A protein surface that mixes oily and charged side chains sets a binder two tasks: to cover the nonpolar groups closely, and to leave the charges with either water or a suitable partner. The mostly helical site considered here, on the plant MO25-like protein At5g47540, is such a surface.

Target sequence: IRLLVWFQFFTEYNSKLLESSNYITRRQAVKLLADMLLDRSNSAVMTRYVSSRDNLRILMNLLRESSKSIQIEAFHVFKLFAANHNKPPDIVSILIANRSKLLRLFADFKTDKEDEQFEADKAQVIKEIAALEPKDIK

Starting minibinder, 87 residues: DDDDDDDDDDEFFRRRRDPRYGGLPRKLLALFVDFASEISRLFRKYFDEEERAFFRRVIRRRIRRRSKGKRSFYDFFYVILYRFLFV

The two are predicted to dock like this:
Amino acid sequence: IRLLVWFQFFTEYNSKLLESSNYITRRQAVKLLADMLLDRSNSAVMTRYVSSRDNLRILMNLLRESSKSIQIEAFHVFKLFAANHNKPPDIVSILIANRSKLLRLFADFKTDKEDEQFEADKAQVIKEIAALEPKDIK
Amino acid sequence: DDDDDDDDDDEFFRRRRDPRYGGLPRKLLALFVDFASEISRLFRKYFDEEERAFFRRVIRRRIRRRSKGKRSFYDFFYVILYRFLFV
């Protein structure tokens, strides 16, 4: 089990790739990130990933980019934070502090035709963010 | 009405276009190569062979899947990345 190594990897991945000034770098980096975390054989890494406030802040910034490609891939990662039933208190606090911004962003978030699963995922994420309460912060 | 169906020979077997990446612009190819090299370096820095084998499997699964409804030059990134992970 090498969860500390994954943390160090993501720290460098964030700073060099996801926060790169180069659009192509950010686009491909968030796509690869989503594919790595959404593969079911990687659930322990995903659990650690969604416990980090630094990772959450990166994804929220990517959600605000004007590129639909980046927004869609960032959403696929962000939904893992929202779906985590055991959210750490600092994650809950950040989501609550940004709740209205996130809900407005998702309400305006348009996707291409035929992606009924994406719309269902978006609706579920909206529901989970809206239901967060201050008592969930400890 | 146009009969352009015979372009397959021109696309896949011809020498007058990008030979392996479906017409991918050379500038974009160079960017993908740079990024695949950096990602491969990060994988080697942080992960052992078993962990890197896992990533190769994930990348291979994505190569087998097509982008929904639309093909783009960005789909070739995983082909390029896969080759770097075997080096």

All structures, and all verdicts on whether binding rises, falls or holds, come from computation rather than measurement. Each variant is built on and compared with the best design so far, called the template. Substitutions are always in the binder.

## E38V and Y74P

Say we engineer E38V and Y74P into the binder. Is the prediction a gain, a loss or no real change in binding?

Result: No real change is predicted. Valine at 38, in binder helix 3, removes a negative charge near target Glu12 and only grazes target Leu17. Proline at 74, in helix 5, gives up the tyrosine's contacts with target Ile24 and Arg27. Relief of repulsion may offset lost packing, or neither may matter much. The starting design remains the template.

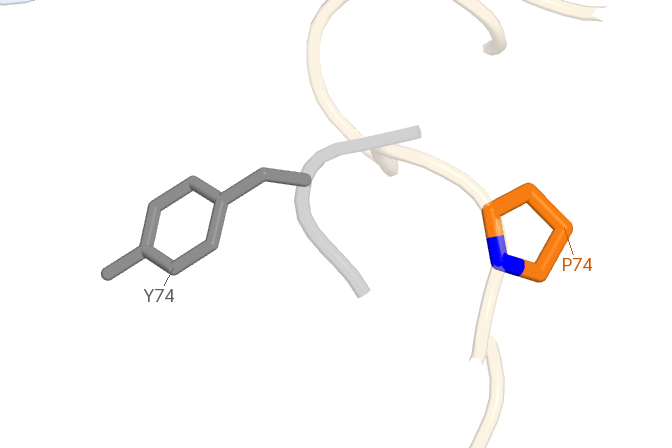
Y74P with the old binder laid onto the new pose, the old side chain gray and the new orange; target residues, blue in these close-ups, are too distant to be drawn here. Each close-up shows one of several predicted models, with close polar atoms joined by dashes; only those that persist from model to model count as bonds in the text.

## Y46H and E51F

How do you expect Y46H and E51F to affect complex formation?

Result: They are predicted to leave it unaffected. Histidine at 46, in helix 3, retains the hydrogen bond to target Glu12 and contact with Gln8 and Phe9, but no longer reaches Val5. Phenylalanine at 51, in helix 4, trades a salt bridge with target Arg2 for packing against Arg2 and Trp6. Neither is carried forward.

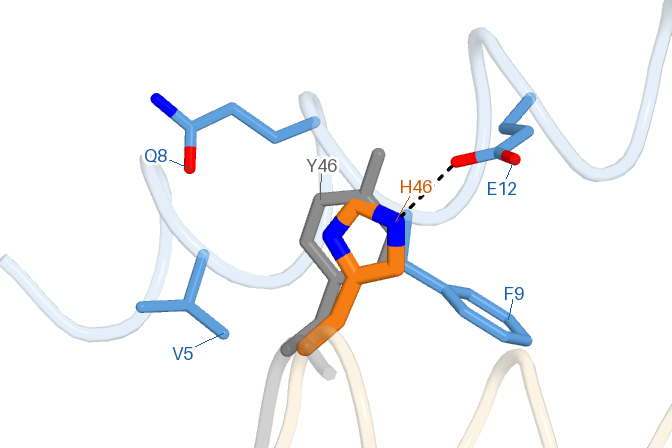
Y46H beside target Val5, Gln8, Phe9 and Glu12.

## Y46Q

Suppose we are considering ordering the Y46Q variant. Should it bind better or worse than the template?

Result: Worse; predicted binding drops. Binder Tyr46 lies against target Val5, Gln8, Phe9 and Glu12 and hydrogen bonds to Glu12, whereas glutamine keeps only the Phe9 contact. Together with the histidine variant, this suggests that the position suits a flat ring bearing a hydrogen bond donor. Tyr46 stays.

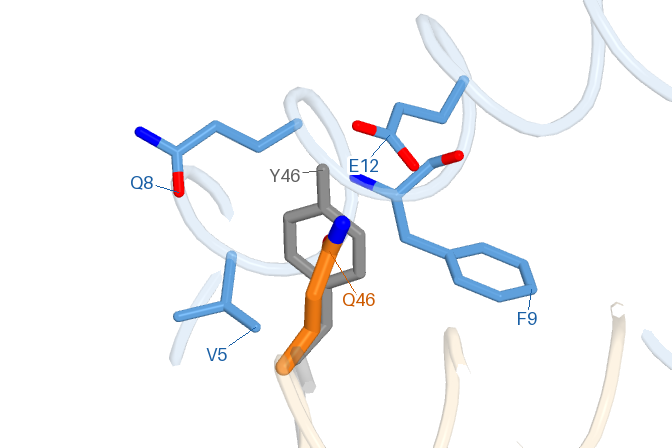
Y46Q with target Val5, Gln8, Phe9 and Glu12.

## F54K and Y74F

Are F54K and Y74F likely to make the binder stickier toward the target?

Result: No, predicted binding is about the same. Lysine at 54, in helix 4, finds no lasting partner where phenylalanine touched the target's loop residues Ser41 and Asn42. Phenylalanine at 74 keeps target Arg27 and exchanges Ile24 for Gln28. Both positions seem tolerant in this template, which is retained.

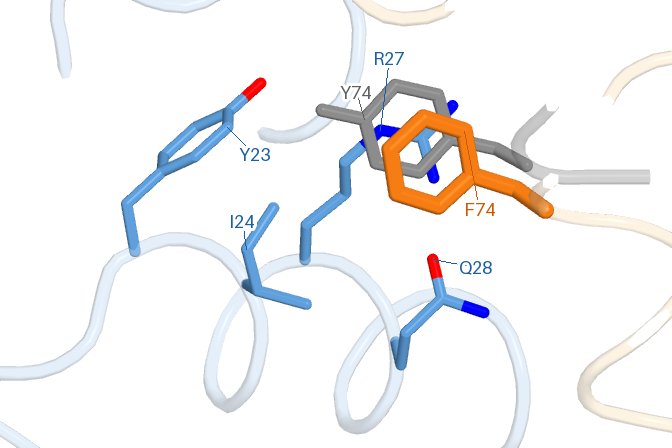
Y74F near target Tyr23, Ile24, Arg27 and Gln28.

## L31E and Y78F

Do L31E and Y78F sacrifice binding strength?

Result: No, predicted strength improves. Glutamate at 31, in helix 3, touches target Ile24 just as leucine did. Phenylalanine at 78, in helix 5, still rests on target Lys31 and Leu32, but loses the tyrosine's hydrogen bonds to Asp35 and the Lys31 backbone. Elsewhere, binder Phe54 gains contact with target Trp6 and Met36.

Burying a hydroxyl costs it its water, so those bonds may have been worth little, although the two substitutions cannot be judged separately. Both enter the template.

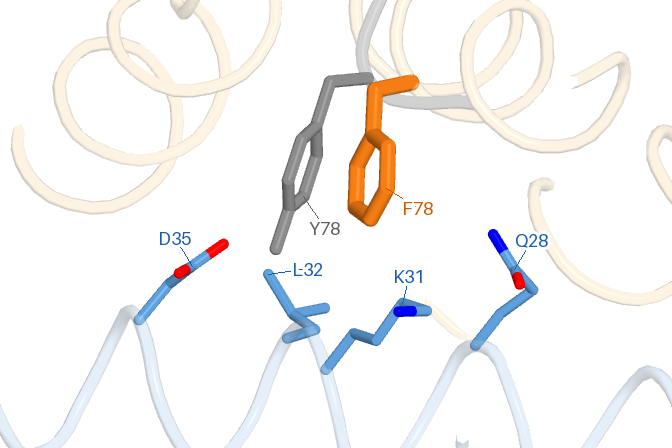
Y78F with target Gln28, Lys31, Leu32 and Asp35.

## L42S and F47Y

What do L42S and F47Y do to the binder's affinity?

Result: They lower predicted affinity sharply, and the variant cannot be placed reliably on the target. In the template, binder Leu42 in helix 3 lies against target Phe9, Glu12, Tyr13 and Leu17, while Phe47, in the following loop, covers Val5, Trp6 and Phe9. Serine removes nonpolar bulk and tyrosine adds a hydroxyl at an oily patch. Either could be responsible, and both are discarded.

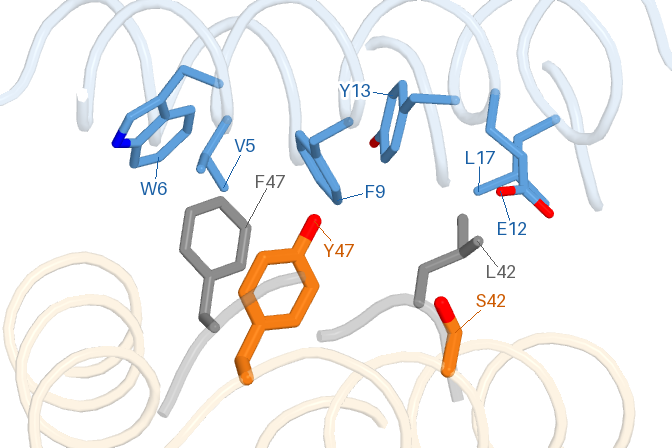
F47Y and L42S laid onto the earlier design's pose, with target Val5, Trp6, Phe9, Glu12, Tyr13 and Leu17.

## F47L and F54L

Say we introduce F47L and F54L. Should we expect a gain, a loss or no real change?

Result: A predicted loss. Leucine at 47 keeps target Trp6 and Phe9 but loses Val5. Leucine at 54 retains only target Asn42, where the ring also reached Trp6, Met36 and Asp39. Both positions remain hydrophobic, so reduced coverage is the likely cost, though its division between them is unknown. The template keeps both rings.

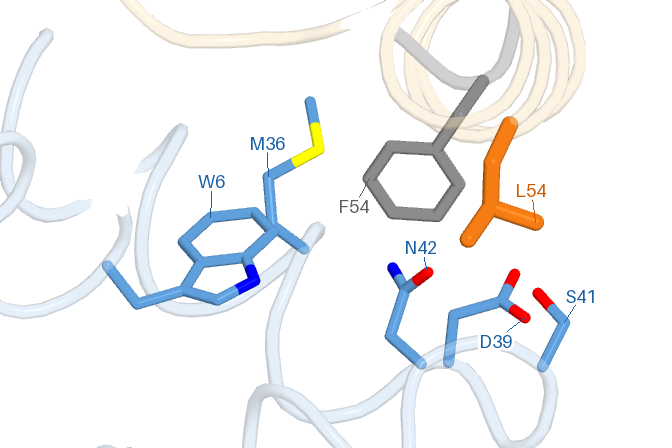
F54L with target Trp6, Met36, Asp39, Ser41 and Asn42.

## F43I

What outcome would you predict for complex formation with F43I?

Result: Complex formation is predicted to be favoured. Isoleucine at 43, in helix 3, touches target Phe9 as phenylalanine did. The new contacts arise elsewhere: binder Ile39 meets target Phe9, binder Glu38 meets target Leu17, and binder Arg57 forms a salt bridge with target Asp39. A more compact side chain may let the helix settle better. F43I joins the template.

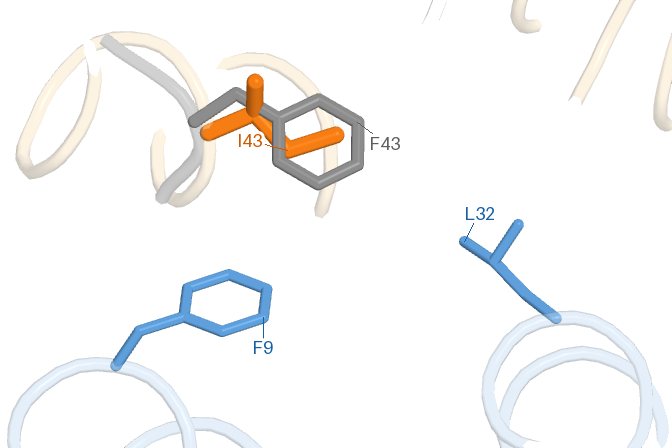
F43I beside target Phe9 and Leu32.

## F47V

If we order the F47V variant, should we expect better or worse binding than the template's?

Result: Worse; modelled binding falls. Valine only brushes target Trp6 and Phe9 and misses Val5, all of which the ring covered. Binder Ile39 and Ile43 also lose touch with target Phe9. This single substitution supports the inference that position 47 needs a large nonpolar face, and Phe47 stays.

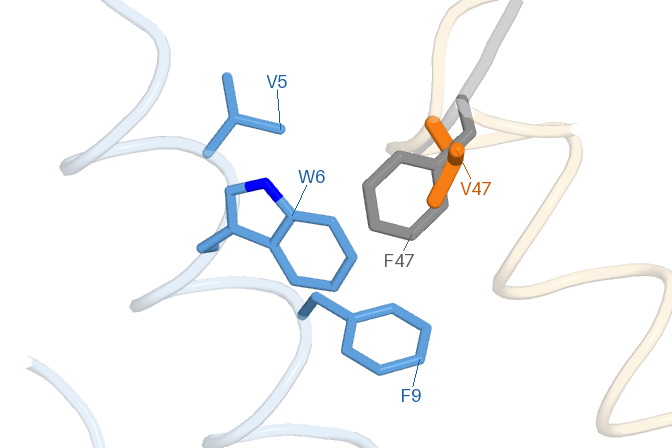
F47V with target Val5, Trp6 and Phe9.

## R62W

Is R62W likely to make the binder stickier?

Result: No, it is predicted to be less sticky. Binder Arg62, in helix 4, lies along target Lys31 and forms a salt bridge with Asp35. Tryptophan touches both, and Gln28 too, but cannot pair with the charge. Binder Ile43 and Tyr74 also lose contacts. Added bulk seems a poor exchange for the salt bridge, and Arg62 is kept.

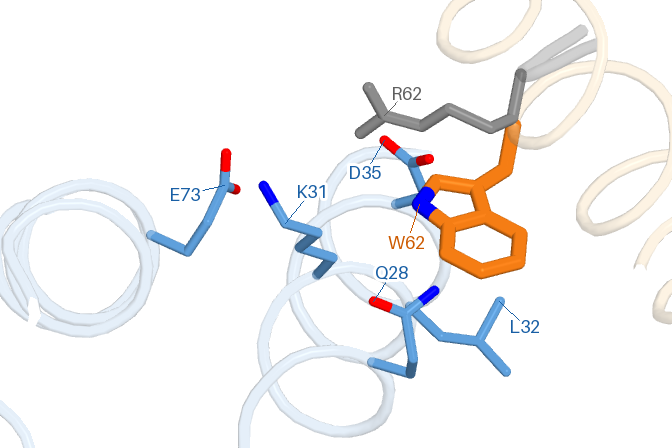
R62W among target Gln28, Lys31, Leu32, Asp35 and Glu73.

## I43Y and E51Q

Do I43Y and E51Q cost binding strength?

Result: Yes, predicted strength is sacrificed. Tyrosine at 43 holds no consistent contact with the target, where isoleucine touched Phe9. Glutamine at 51 loses the salt bridge to target Arg2, although binder Glu50 takes it over. That rescue, and the earlier tolerance of the variant containing E51F, cast suspicion on the bulky tyrosine without proving the case. Neither is adopted.

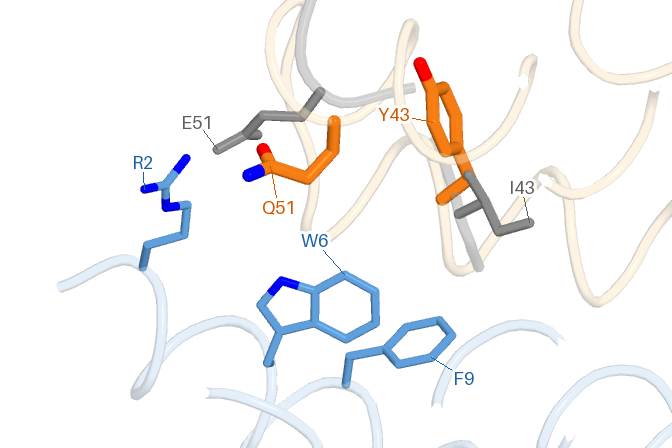
E51Q and I43Y with target Arg2, Trp6 and Phe9.

## F35L and F55Q

What do F35L and F55Q do to affinity for the target?

Result: Predicted affinity falls steeply, and no trustworthy arrangement of the complex emerges. In the template, binder Phe35 in helix 3 contacts target Leu17, Thr25, Gln28 and Ala29, and Phe55 in helix 4 covers Trp6 and Met36. One ring becomes a smaller hydrocarbon and the other a polar amide. This variant alone cannot assign the damage, and the template is unchanged.

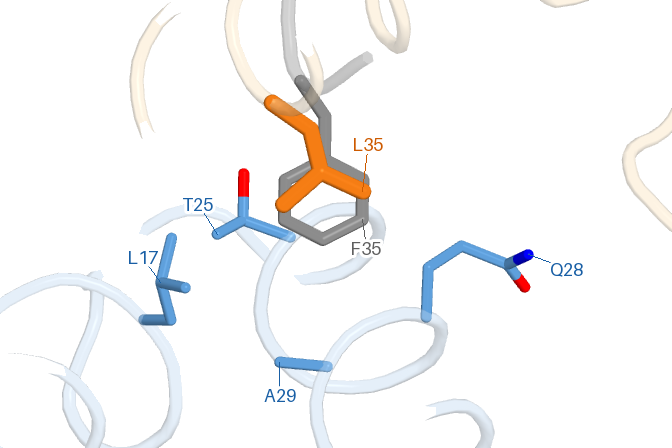
F35L with target Leu17, Thr25, Gln28 and Ala29.

## F77L

Say we engineer F77L into the binder. Is a gain, a loss or no real change expected?

Result: A loss is expected. Leucine at 77, in helix 5, still touches target Gln28, while binder Ile43 slips from target Phe9. The local contacts do not explain the drop; the ring may help support the binder's own fold. Phe77 stays.

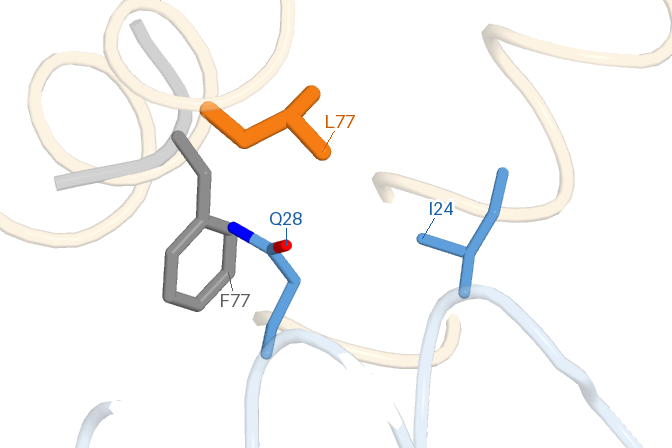
F77L near target Ile24 and Gln28.

## L42W and E51W

How might L42W and E51W affect complex formation?

Result: It is predicted to be disfavoured. Tryptophan at 42 hydrogen bonds to target Glu12 and reaches Lys16 and Leu17, but abandons the leucine's contacts with Phe9 and Tyr13. Tryptophan at 51 swaps the salt bridge to target Arg2 for contact with Ile1 and Trp6. Binder Lys45 also loses its salt bridge to target Glu12. The large rings may fit poorly, and neither is kept.

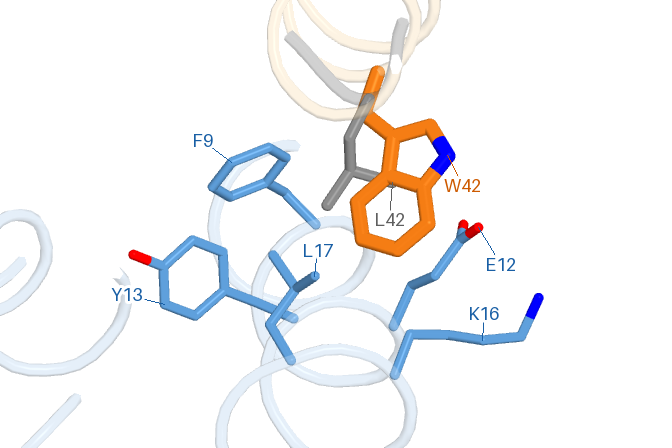
L42W with target Phe9, Glu12, Tyr13, Lys16 and Leu17.

## E31M and L81F

Before ordering a variant with E31M and L81F, should we expect it to bind better or worse than the template?

Result: Worse; computed binding declines. Methionine at 31 keeps target Ile24 and adds Asn22. Phenylalanine at 81, in helix 5, makes only glancing contact with target Leu32, like the leucine before it. Binder Ile43 and Tyr74 lose contacts, hinting at a shifted fit, but the cause is unclear. Both substitutions are set aside.

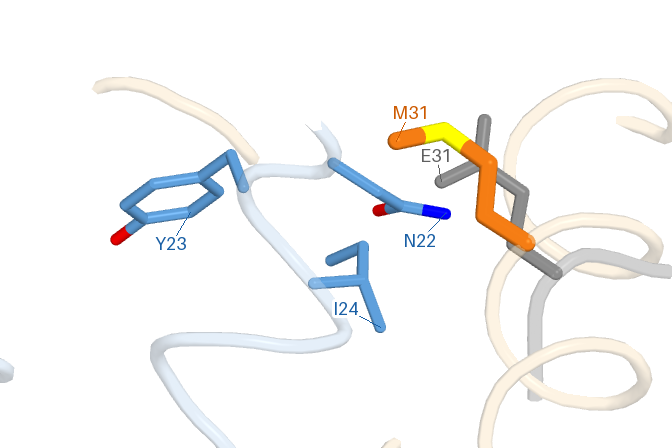
E31M beside target Asn22, Tyr23 and Ile24.

## L81Y

Is L81Y likely to make the binder stickier toward the target?

Result: No, the prediction is less sticky. Tyrosine also just skims target Leu32, while binder Ile39, Ile43 and Tyr74 lose contact with target Leu17, Phe9 and Ile24, respectively. As with phenylalanine, a ring here may disturb the neighbouring helices without covering more of the target. Leu81 stays.

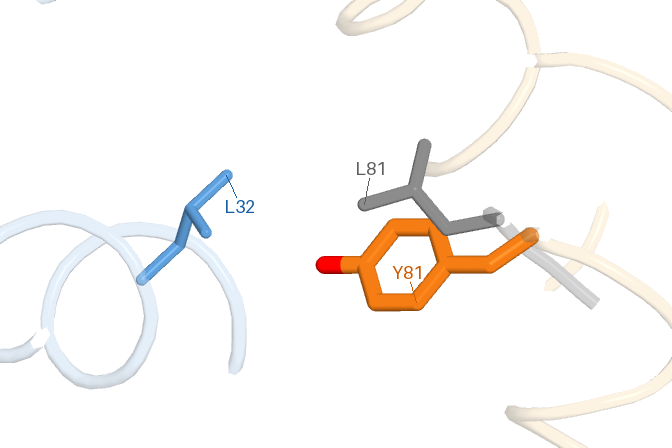
L81Y near target Leu32.

## R65I

Does R65I sacrifice binding strength?

Result: No, predicted strength is preserved. Binder Arg65, in helix 4, has only marginal contact with target Asp35, and isoleucine has no persistent partner. The position appears peripheral, and the template stands.

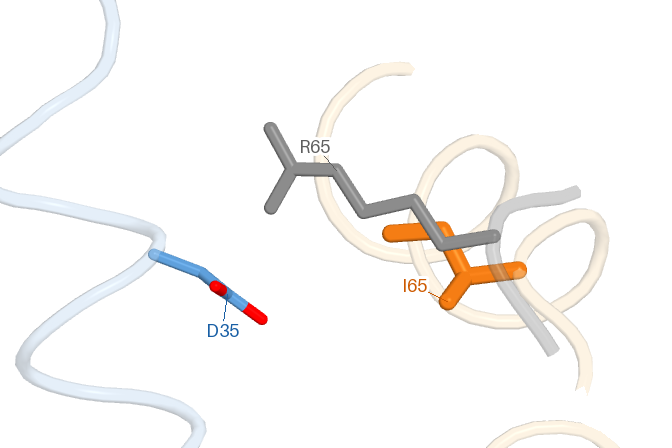
R65I near target Asp35.

## F35L

What does F35L alone do to the binder's affinity?

Result: It raises predicted affinity. Leucine keeps target Thr25 and Gln28, gives up Leu17 and Ala29, and gains Ile24. It may sit more comfortably against this helix, though the contacts alone do not show why. Since the same template fared so badly with F35L and F55Q together, the polar substitution at 55 is the probable cause of that collapse. F35L is carried forward.

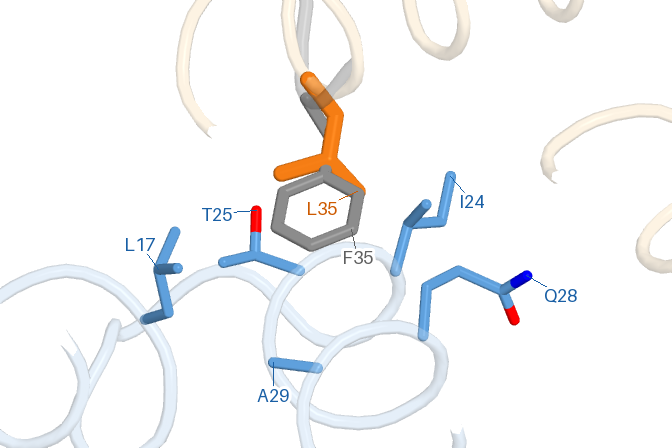
F35L with target Leu17, Ile24, Thr25, Gln28 and Ala29.

## What the target asks of a binder

The best design combines L31E, F35L, F43I and Y78F, and is predicted to bind far better than the starting design, with a confidently modelled interface.

Final sequence: DDDDDDDDDDEFFRRRRDPRYGGLPRKLLAEFVDLASEISRLIRKYFDEEERAFFRRVIRRRIRRRSKGKRSFYDFFFVILYRFLFV

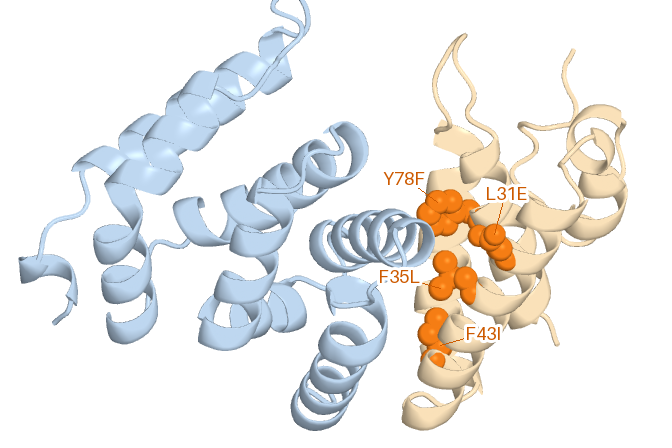
The final complex, with the target pale blue, the binder pale orange and the side chains that differ from the start as orange spheres.

The predictions favour broad nonpolar coverage of target Val5, Trp6, Phe9 and Met36. Binder Phe47 and Phe55 have the strongest support in that role, with Phe54 alongside. Binder position 46 suits a ring that can hydrogen bond to target Glu12.

Along binder helix 3, moderate aliphatic side chains are favoured: leucine at 35 against target Ile24, Thr25 and Gln28, and isoleucine at 43 against Phe9. Leucine also appears best at 42, although its replacements were tested only in pairs. In helix 5, the predictions favour phenylalanine at 77 and, jointly with binder Glu31, at 78.

Around this packing, binder Arg62 pairs with target Asp35 and appears worth keeping. Binder Lys45 also pairs with target Glu12, and binder Arg57 and Arg61 with target Asp39, though these positions were not varied. Binder positions 65 and 74 seem more forgiving.

The predictions argue against shrinking binder positions 47 or 77, placing glutamine at 46 or 55, and adding aromatic bulk at 43, 62 or 81.